# Mutating a minibinder against RNA polymerase subunit sigma-24

The target was RNA polymerase subunit sigma-24 from Chloroflexota, possibly a single domain of it.

Target sequence: MSDDPVQRRDLILLDQARAGDLNAFNDLVLCYQDLLYALVVRMVPDRDQASDAVQEAFFSAYRNMGSFRGGSVRSWLSRIAINAAMDAQRLRKRRPADPYPELEDDSWQPPATDADDPVTTSLRSERHRALNDALARITDDQRAAIVLFDVEGYDYAEIAQLTGVSLGTVKSRIHRGRLALRDRLADRMDLFRE

Starting binder sequence: SENEEFEKKFSELKKALKEFLKRYIEAIKGEVSKEELEEFLEILEKLKKGLKELKNKVFNSPQPFPPEGIKKFDRVKKLLRLVYILKNDVENRL

Predicted complex (target, then binder):
Amino acid sequence: MSDDPVQRRDLILLDQARAGDLNAFNDLVLCYQDLLYALVVRMVPDRDQASDAVQEAFFSAYRNMGSFRGGSVRSWLSRIAINAAMDAQRLRKRRPADPYPELEDDSWQPPATDADDPVTTSLRSERHRALNDALARITDDQRAAIVLFDVEGYDYAEIAQLTGVSLGTVKSRIHRGRLALRDRLADRMDLFRE
Amino acid sequence: SENEEFEKKFSELKKALKEFLKRYIEAIKGEVSKEELEEFLEILEKLKKGLKELKNKVFNSPQPFPPEGIKKFDRVKKLLRLVYILKNDVENRL
């Protein structure tokens, strides 16, 4: 166990929550909701969707706290929030499925996001694609890596653990993300300082 | 009771969303005017606000994470995700 009192507090609260103490989990929410919102709102500029993503992150953490394997509770919560933020961004690209069984039955489960990849078949969407091609070099994964590294101050190894990818992938995402943002660096030189 | 109030409001919002979806799917099979799309956005914004209010009441309740609170949250989340998808589709058509 670390000598860090915050890490010790978080592990105690999470262990209590896993044993059924819901007040302990609510205390983790109070400790982290502002931090997770600050992280998410940088990735998801719509405040309604950012707030929704933070709420979703805490419900997901509650459902999955049995799978926590140790380490930093802050890092674990941040990973869940990053994933919720990326899911919120993917909703902007989805089209309505037809039919919608969730309206007829409360037992409906949402499909996995991979099966509902963004569709670019709309002629209107295709016309806007040319305007955004200069910006398409920055993916949601690259943006998350840049925010974590340049804004939040995490190191490469921490980001690799948070995002579940190799160290090399993290370095590549930051490098490619910075290149894709190069034309806009005049206003944001602080994002690339080390 | 709070549970009865939740179920009444959820049912009203679900019914309104179902009626909207039926109207919307039929409308987009043909030509949809800019004025109709703007009206659709207004309806979807009201549905979003109602669903978010309901979800926030669950999240801010004294016991938001017992099995009942999780179930209520998930039910509202499913409808709210559909509203966001529909809003994006309408916006892309404008």
């Amino acid at each position: 166990m670390s000598d860090d009192p915050v890490q010790r507090r978080d592990l105690i609260l999470l262990d209590q929550a896993r044993a059924g103490d819901l007040n302990a989990f609510n205390d983790l929410v109070l400790c982290y909701q502002d931090l997770l919102y600050a992280l998410v709102v940088r990735m998801v500029p719509d405040r309604d969707q950012a707030s929704d993503a933070v709420q979703e992150a805490f419900f997901s953490a509650y459902r999955n706290m049995g799978s926590f394997r140790g380490g930093s509770v802050r890092s674990w919560l941040s990973r869940i929030a990053i994933n919720a933020a990326m899911d919120a961004q993917r909703l902007r690209k989805r089209r309505p499925a037809d039919p919608y069984p969730e309206l007829e039955d409360d037992s409906w489960q949402p499909p996995a996001t991979d099966a509902d990849d963004p569709v670019t078949t709309s002629l209107r969407s295709e016309r806007h694609r040319a305007l955004n091609d200069a910006l398409a070099r920055i993916t949601d994964d690259q943006r998350a890596a840049i925010v974590l590294f340049d804004v939040e101050g995490y190191d490469y190894a921490e980001i690799a653990q948070l995002t579940g990818v190799s160290l090399g992938t993290v370095k590549s995402r930051i490098h490619r993300g910075r290149l894709a943002l190069r034309d806009r660096l005049a206003d944001r030189m602080d994002l690339f300082r080390e | 009771s709070e549970n009865e109030e939740f179920e009444k409001k959820f049912s009203e919002l679900k019914k309104a969303l179902k009626e909207f979806l039926k109207r919307y799917i039929e409308a987009i099979k043909g030509e949809v005017s800019k004025e109709e799309l703007e009206e659709f956005l207004e309806i979807l914004e009201k549905l979003k606000k109602g669903l978010k209010e309901l979800k926030n009441k669950v999240f801010n309740s004294p016991q938001p994470f017992p099995p009942e609170g999780i179930k209520k949250f998930d039910r509202v989340k499913k409808l709210l995700r559909l509203v966001y998808i529909l809003k994006n589709d309408v916006e892309n058509r404008l």

All structures and binding effects described here were computed, not measured in a laboratory.

1. The first mutant changed binder Phe59 to His and Phe73 to Met. According to the prediction, it was far worse at holding the target than its parent, meaning the best design so far, here the starting one. Binder Phe59 had rested against target Val29, Gln55, Phe58 and Phe59, and Phe73 against target Gln55, Glu56 and Phe59. The mutant could not be placed reliably. This largely nonpolar patch probably preferred phenylalanine rings, though neither mutation could be blamed individually. Both were dropped.

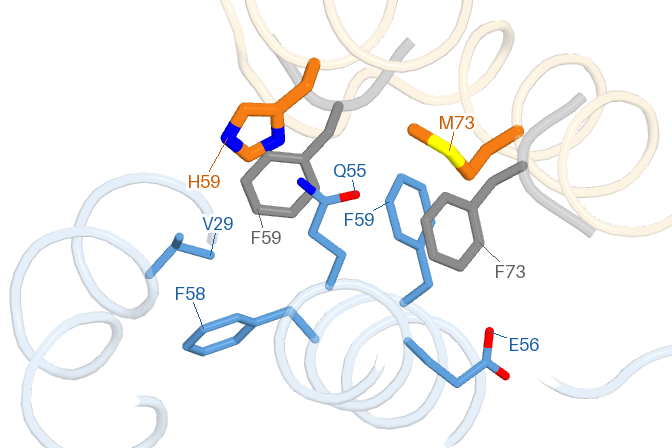
Binder Phe59 to His and Phe73 to Met, with old side chains gray, new ones orange, and target Val29, Gln55, Glu56, Phe58 and Phe59 blue. In every panel, a dashed line is a polar contact in that particular model; a bond that most other predictions lack is treated as absent in the text.

2. Next came Leu94 to Ile, at the binder's C-terminus. Judged against the parent, its predicted hold was neither firmer nor looser. Neither side chain touched the target consistently. Elsewhere, binder Asp74 gained contact and a hydrogen bond with target Trp108, without evident benefit. Leu94 stayed.

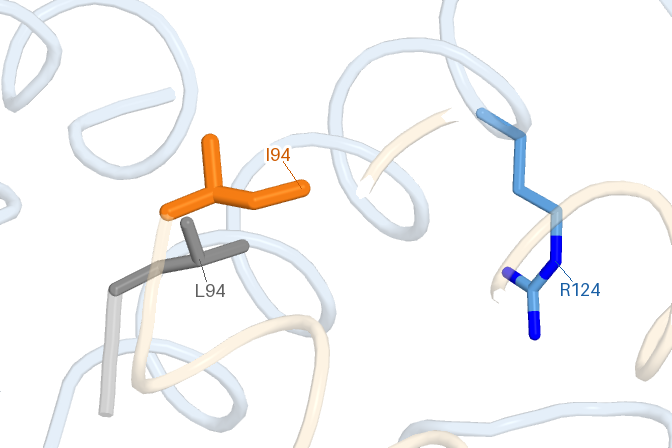
Binder Leu94 to Ile, shown with target Arg124.

3. Binder Lys14 to Ile was paired with Ile70 to Ala, and predicted affinity went down. In helix 1, Lys14 had touched target Leu103 and formed a salt bridge with Asp106; in helix 3, Ile70 had leaned against target Phe59 and Tyr62. No dependable bound arrangement emerged for the mutant. Losing the charge, the nonpolar bulk or both could have been responsible, and the parent was retained.

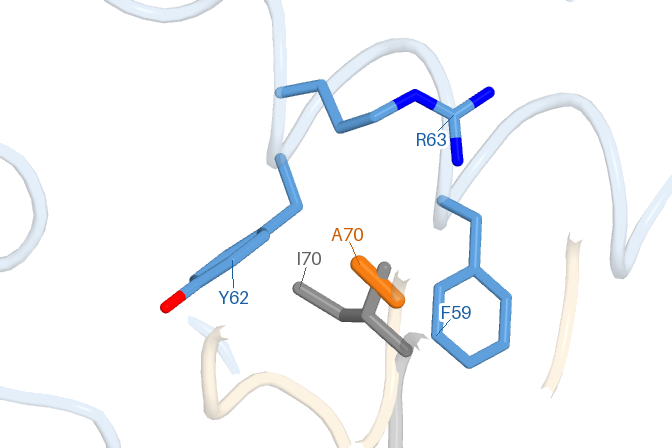
Binder Ile70 to Ala, shown with target Phe59, Tyr62 and Arg63.

4. Ile28 to Lys, in binder helix 1, was set against the parent, and the predicted advantage went to the mutant. Isoleucine had made no lasting contact, and lysine only grazed target Pro96. Binder Lys14 also gained a hydrogen bond to the backbone of target Leu103, so the benefit may have been indirect. This mutant became the parent.

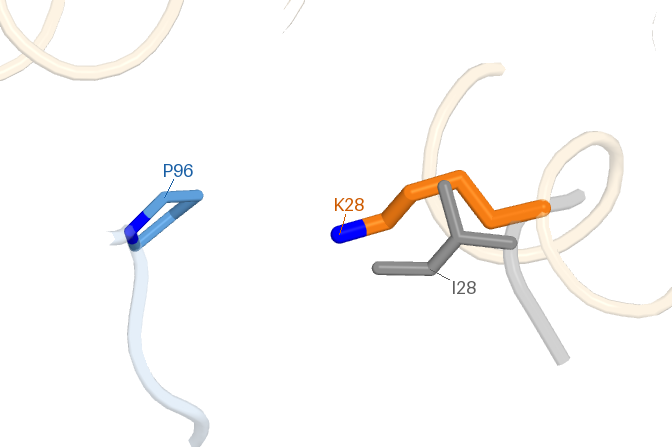
Binder Ile28 to Lys, shown with target Pro96.

5. With Lys52 to Asn and Asp89 to Asn in place, the binder was predicted to underperform the parent by a wide margin. Lys52, in helix 2, had lain against target Asp48, hydrogen-bonded to its backbone and formed a salt bridge with target Asp52. Asp89, in helix 3, had touched target Pro96. The mutant's placement was too uncertain to interpret. Removing a positive charge beside two aspartates was a plausible cause, but the mutations were not separated. Neither was kept.

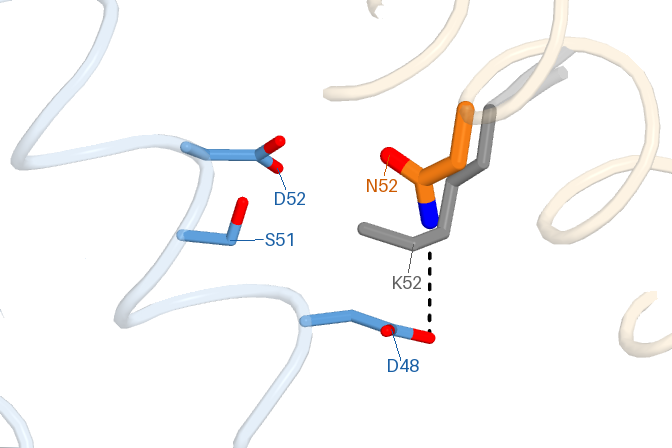
Binder Lys52 to Asn, shown with target Asp48, Ser51 and Asp52.

6. Following Phe10 to Asn in binder helix 1, the modelled complex was about as stable as before. Neither residue engaged the target steadily, which probably explained why exchanging an aromatic ring for a small amide mattered so little. Phe10 remained.

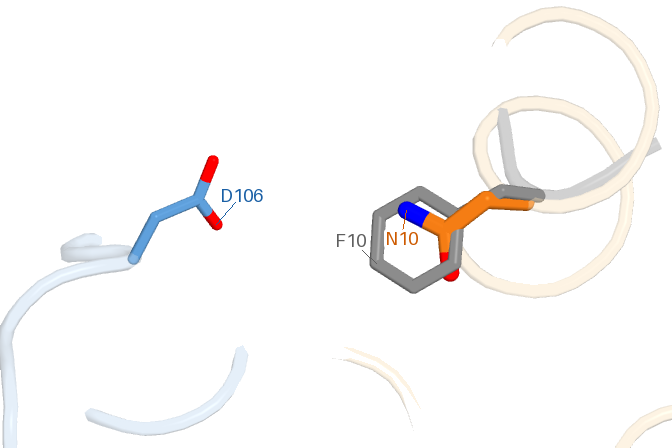
Binder Phe10 to Asn, shown with target Asp106.

7. Lys55 to Tyr, in helix 2, made the binder worse at holding the target, according to the prediction. Lysine had formed a salt bridge with target Asp52. Tyrosine hydrogen-bonded to that residue's backbone and lay against both it and target Gln55, but these neutral contacts apparently could not replace the charge pair. The parent stood.

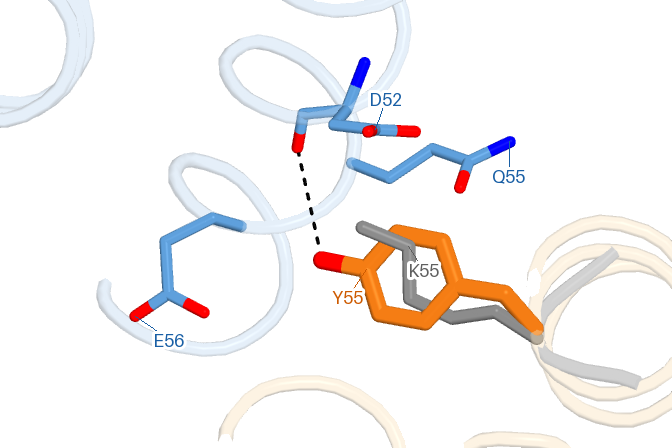
Binder Lys55 to Tyr, shown with target Asp52, Gln55 and Glu56.

8. Binder Lys52 to Arg, judged against the parent, gave a firmer predicted hold. Lysine had formed a salt bridge with target Asp52 and a hydrogen bond to the backbone of Asp48. Arginine gave up that hydrogen bond but lay against both aspartates and formed salt bridges with each. Its broad guanidinium group seemed well suited to spanning the two carboxylates. Arg52 joined Lys28 in the parent.

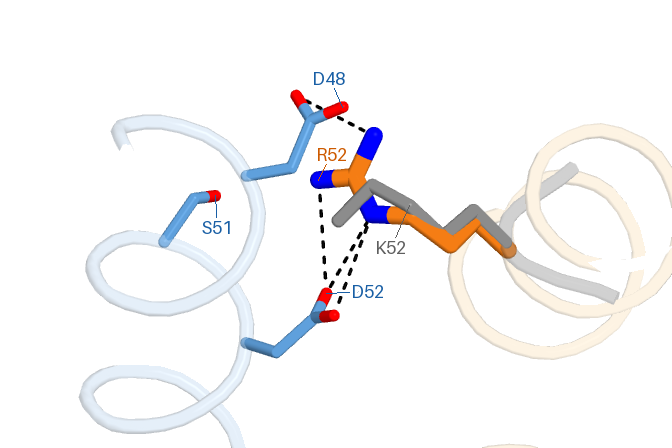
Binder Lys52 to Arg, shown with target Asp48, Ser51 and Asp52.

9. For binder Lys55 to Glu, predicted affinity fell. A salt bridge to target Asp52 and a hydrogen bond to Gln55 gave way to a negative charge close to Asp52. Elsewhere, binder Lys77 gained a salt bridge with target Glu56, while binder Lys78 let go of target Trp108. Together with the tyrosine result, this suggested that position 55 needed its positive charge. Lysine stayed.

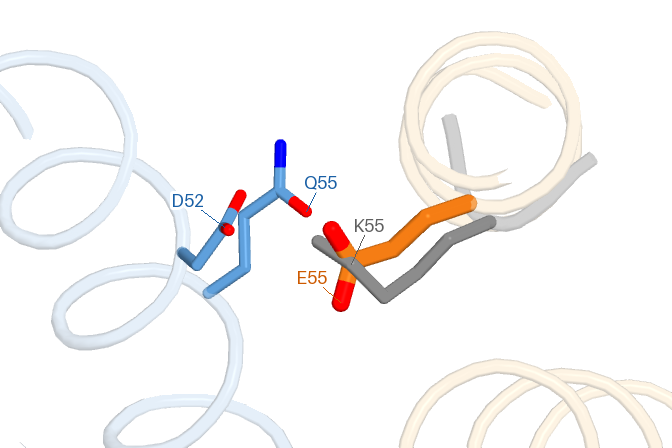
Binder Lys55 to Glu, shown with target Asp52 and Gln55.

10. Asp74 to Glu and Asn88 to Asp, both in binder helix 3, were compared with the parent, and a large predicted advantage went to the parent. Position 74 kept its salt bridge with target Arg63, and position 88 turned a simple contact with target Arg92 into a salt bridge. Other contacts shifted both ways: binder Lys18 paired with target Glu104, for example, while binder Pro66 and Leu79 lost target Leu22 and Glu102, respectively. The contacts did not explain so large a loss. Both mutations were discarded.

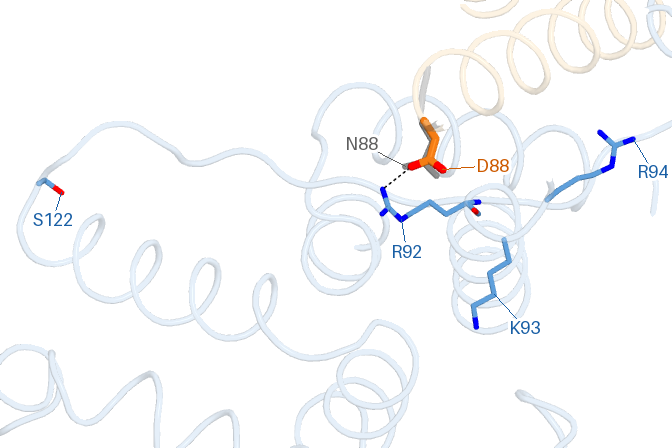
Binder Asn88 to Asp, shown with target Arg92, Lys93, Arg94 and Ser122.

11. With Tyr84 to Trp in helix 3, the binder was expected to underperform the parent. Tyrosine had touched target Gln49 and hydrogen-bonded to Asp52. Tryptophan reached target Asp46 and Gln49 but lacked that bond, and binder Lys78 lost its contacts with target Trp108. The tyrosine hydroxyl was probably worth more here than a larger ring, and Tyr84 was retained.

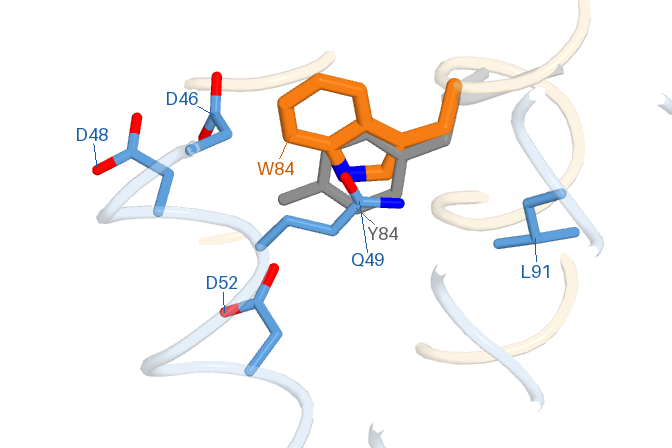
Binder Tyr84 to Trp, shown with target Asp46, Gln49 and Asp52.

12. Following Lys18 to Arg in binder helix 1, the computed stability of the complex was essentially unchanged. Lysine had rested on target Leu103; arginine instead hydrogen-bonded to its backbone and formed a salt bridge with target Glu104. Polar bonds to a loop may only have repaid the cost of shedding water and losing the earlier packing. The mutation was not carried forward.

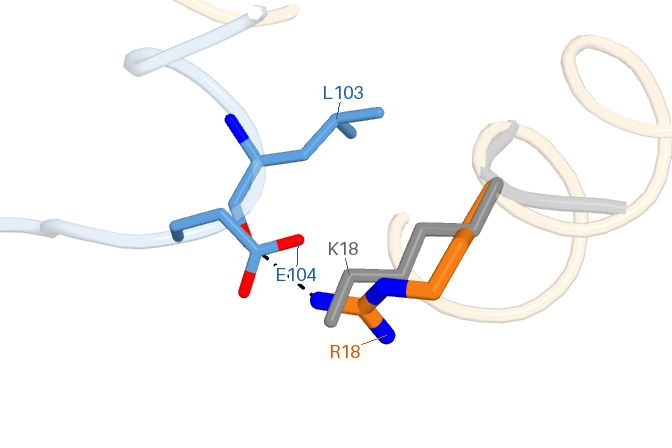
Binder Lys18 to Arg, shown with target Leu103 and Glu104.

13. Phe59 to Leu in helix 2 and Leu86 to Ala in helix 3 together made the binder worse at holding the target in the prediction. Leu59 still met target Gln55 and Phe59 but no longer reached Val29 or Phe58. Ala86 only brushed target Pro96, where leucine had sat snugly. Contacts elsewhere were both gained and lost. Smaller side chains probably covered these nonpolar surfaces less well, though each mutation's share was unknown. The parent remained.

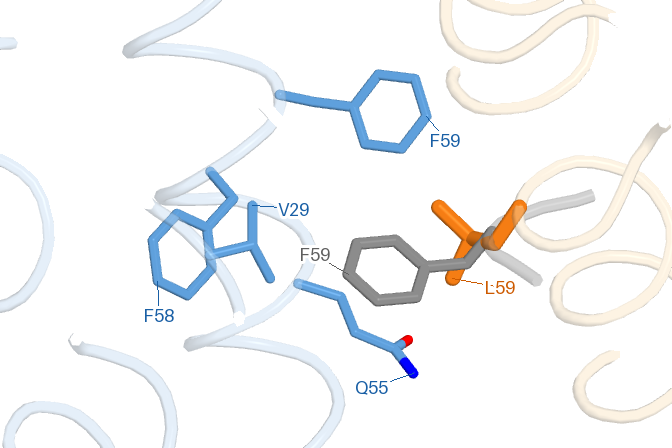
Binder Phe59 to Leu, shown with target Val29, Gln55, Phe58 and Phe59.

14. Ile25 to Lys in binder helix 1 came with Pro66 to Ser in the loop between helices 2 and 3. Against the parent, the predicted hold was firmer. Ile25 had scarcely reached target Tyr100, whereas Lys25 formed a salt bridge with target Asp98. Ser66 kept only a trace of proline's contact with target Leu22. Binder Leu21 and Leu79 settled against target Leu103, and binder Leu82 against target Glu102, although binder Lys14 lost a salt bridge and Lys78 a hydrogen bond. The new charge pair was a plausible contributor, but it was not tested alone. Both mutations entered the parent.

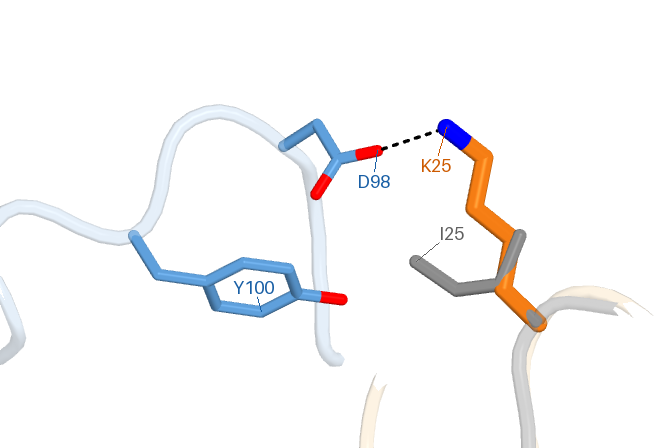
Binder Ile25 to Lys, shown with target Asp98 and Tyr100.

15. For binder Arg52 to Asn combined with Ile70 to Trp, predicted affinity dropped steeply. Asn52 hardly reached target Asp48 and Asp52, and arginine's salt bridges vanished. Trp70 kept contact with target Phe59 but exchanged Tyr62 for Arg63, which lost its salt bridge to binder Asp74. Lost charge and added bulk could each have contributed: both mutants carrying Asn52 fared far worse, but each had a second mutation. The parent was kept.

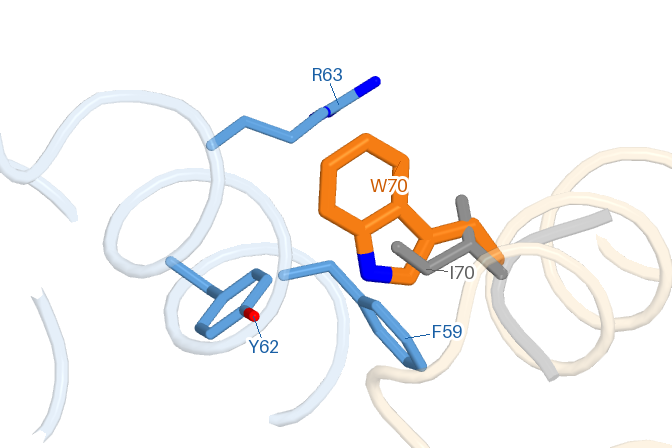
Binder Ile70 to Trp, shown with target Phe59, Tyr62 and Arg63.

16. With Leu79 to His in helix 3, the binder was predicted to roughly match the parent. Leucine had touched target Leu103, whereas histidine found no regular partner, and binder Lys14 also lost its contacts with Leu103. These interactions seemed dispensable, perhaps because other binder side chains still surrounded that target leucine. Leu79 stayed.

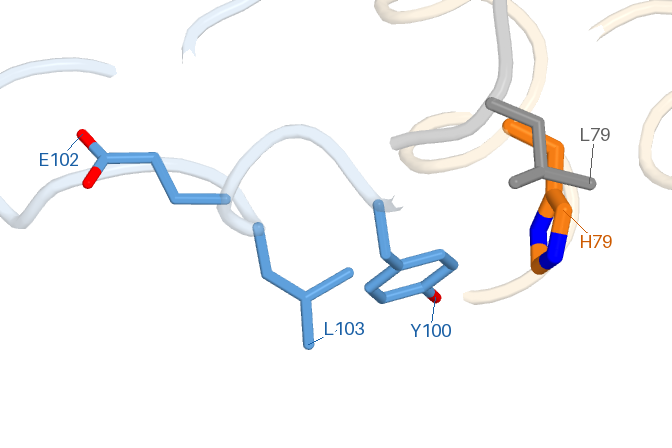
Binder Leu79 to His, shown with target Tyr100, Glu102 and Leu103.

The best design overall was mutant 14, carrying Ile25 to Lys, Ile28 to Lys, Lys52 to Arg and Pro66 to Ser. Its predicted binding was far better than that of the starting design, and its interface was modelled with confidence.

Final binder sequence: SENEEFEKKFSELKKALKEFLKRYKEAKKGEVSKEELEEFLEILEKLKKGLRELKNKVFNSPQPFSPEGIKKFDRVKKLLRLVYILKNDVENRL

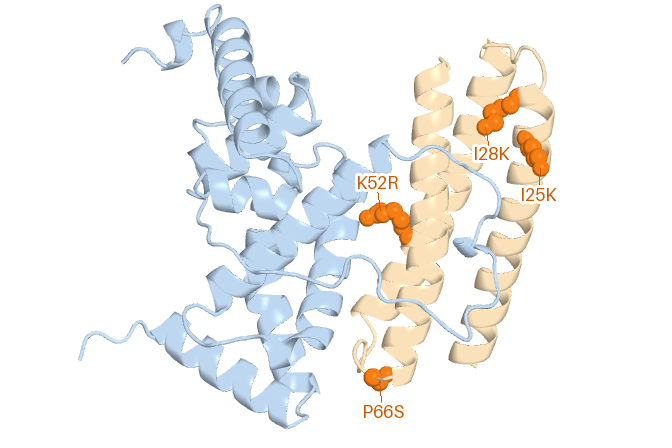
The whole final complex, with the target pale blue, the binder pale orange and side chains that differ from the start as orange spheres.

Taken together, the predictions favored positive charge facing the target's acidic residues. That meant arginine at binder position 52, spanning target Asp48 and Asp52, and lysine at 55, with binder Tyr84 also hydrogen-bonding to target Asp52. Binder Lys25 opposite target Asp98 fitted this pattern, though it was tested only alongside Ser66. Lysine at 28 was favored for less obvious reasons.

They also favored keeping the nonpolar contacts: binder Phe59, Ile70 and Phe73 around target Phe59, and binder Leu86 against target Pro96. That evidence came entirely from double mutants. Binder Phe65 shared the aromatic patch, and binder Leu17, Leu21 and Leu82 surrounded target Leu103, but none of these was varied. Positions 10, 18, 79 and 94 tolerated the substitutions tried.

The predictions argued against removing positive charge at binder positions 52 or 55, putting tryptophan at 84, and combining Glu74 with Asp88. Less directly, they disfavored shrinking the nonpolar side chains at 59, 70 and 86, or enlarging the one at 70. An additional salt bridge was not in itself enough to improve predicted binding.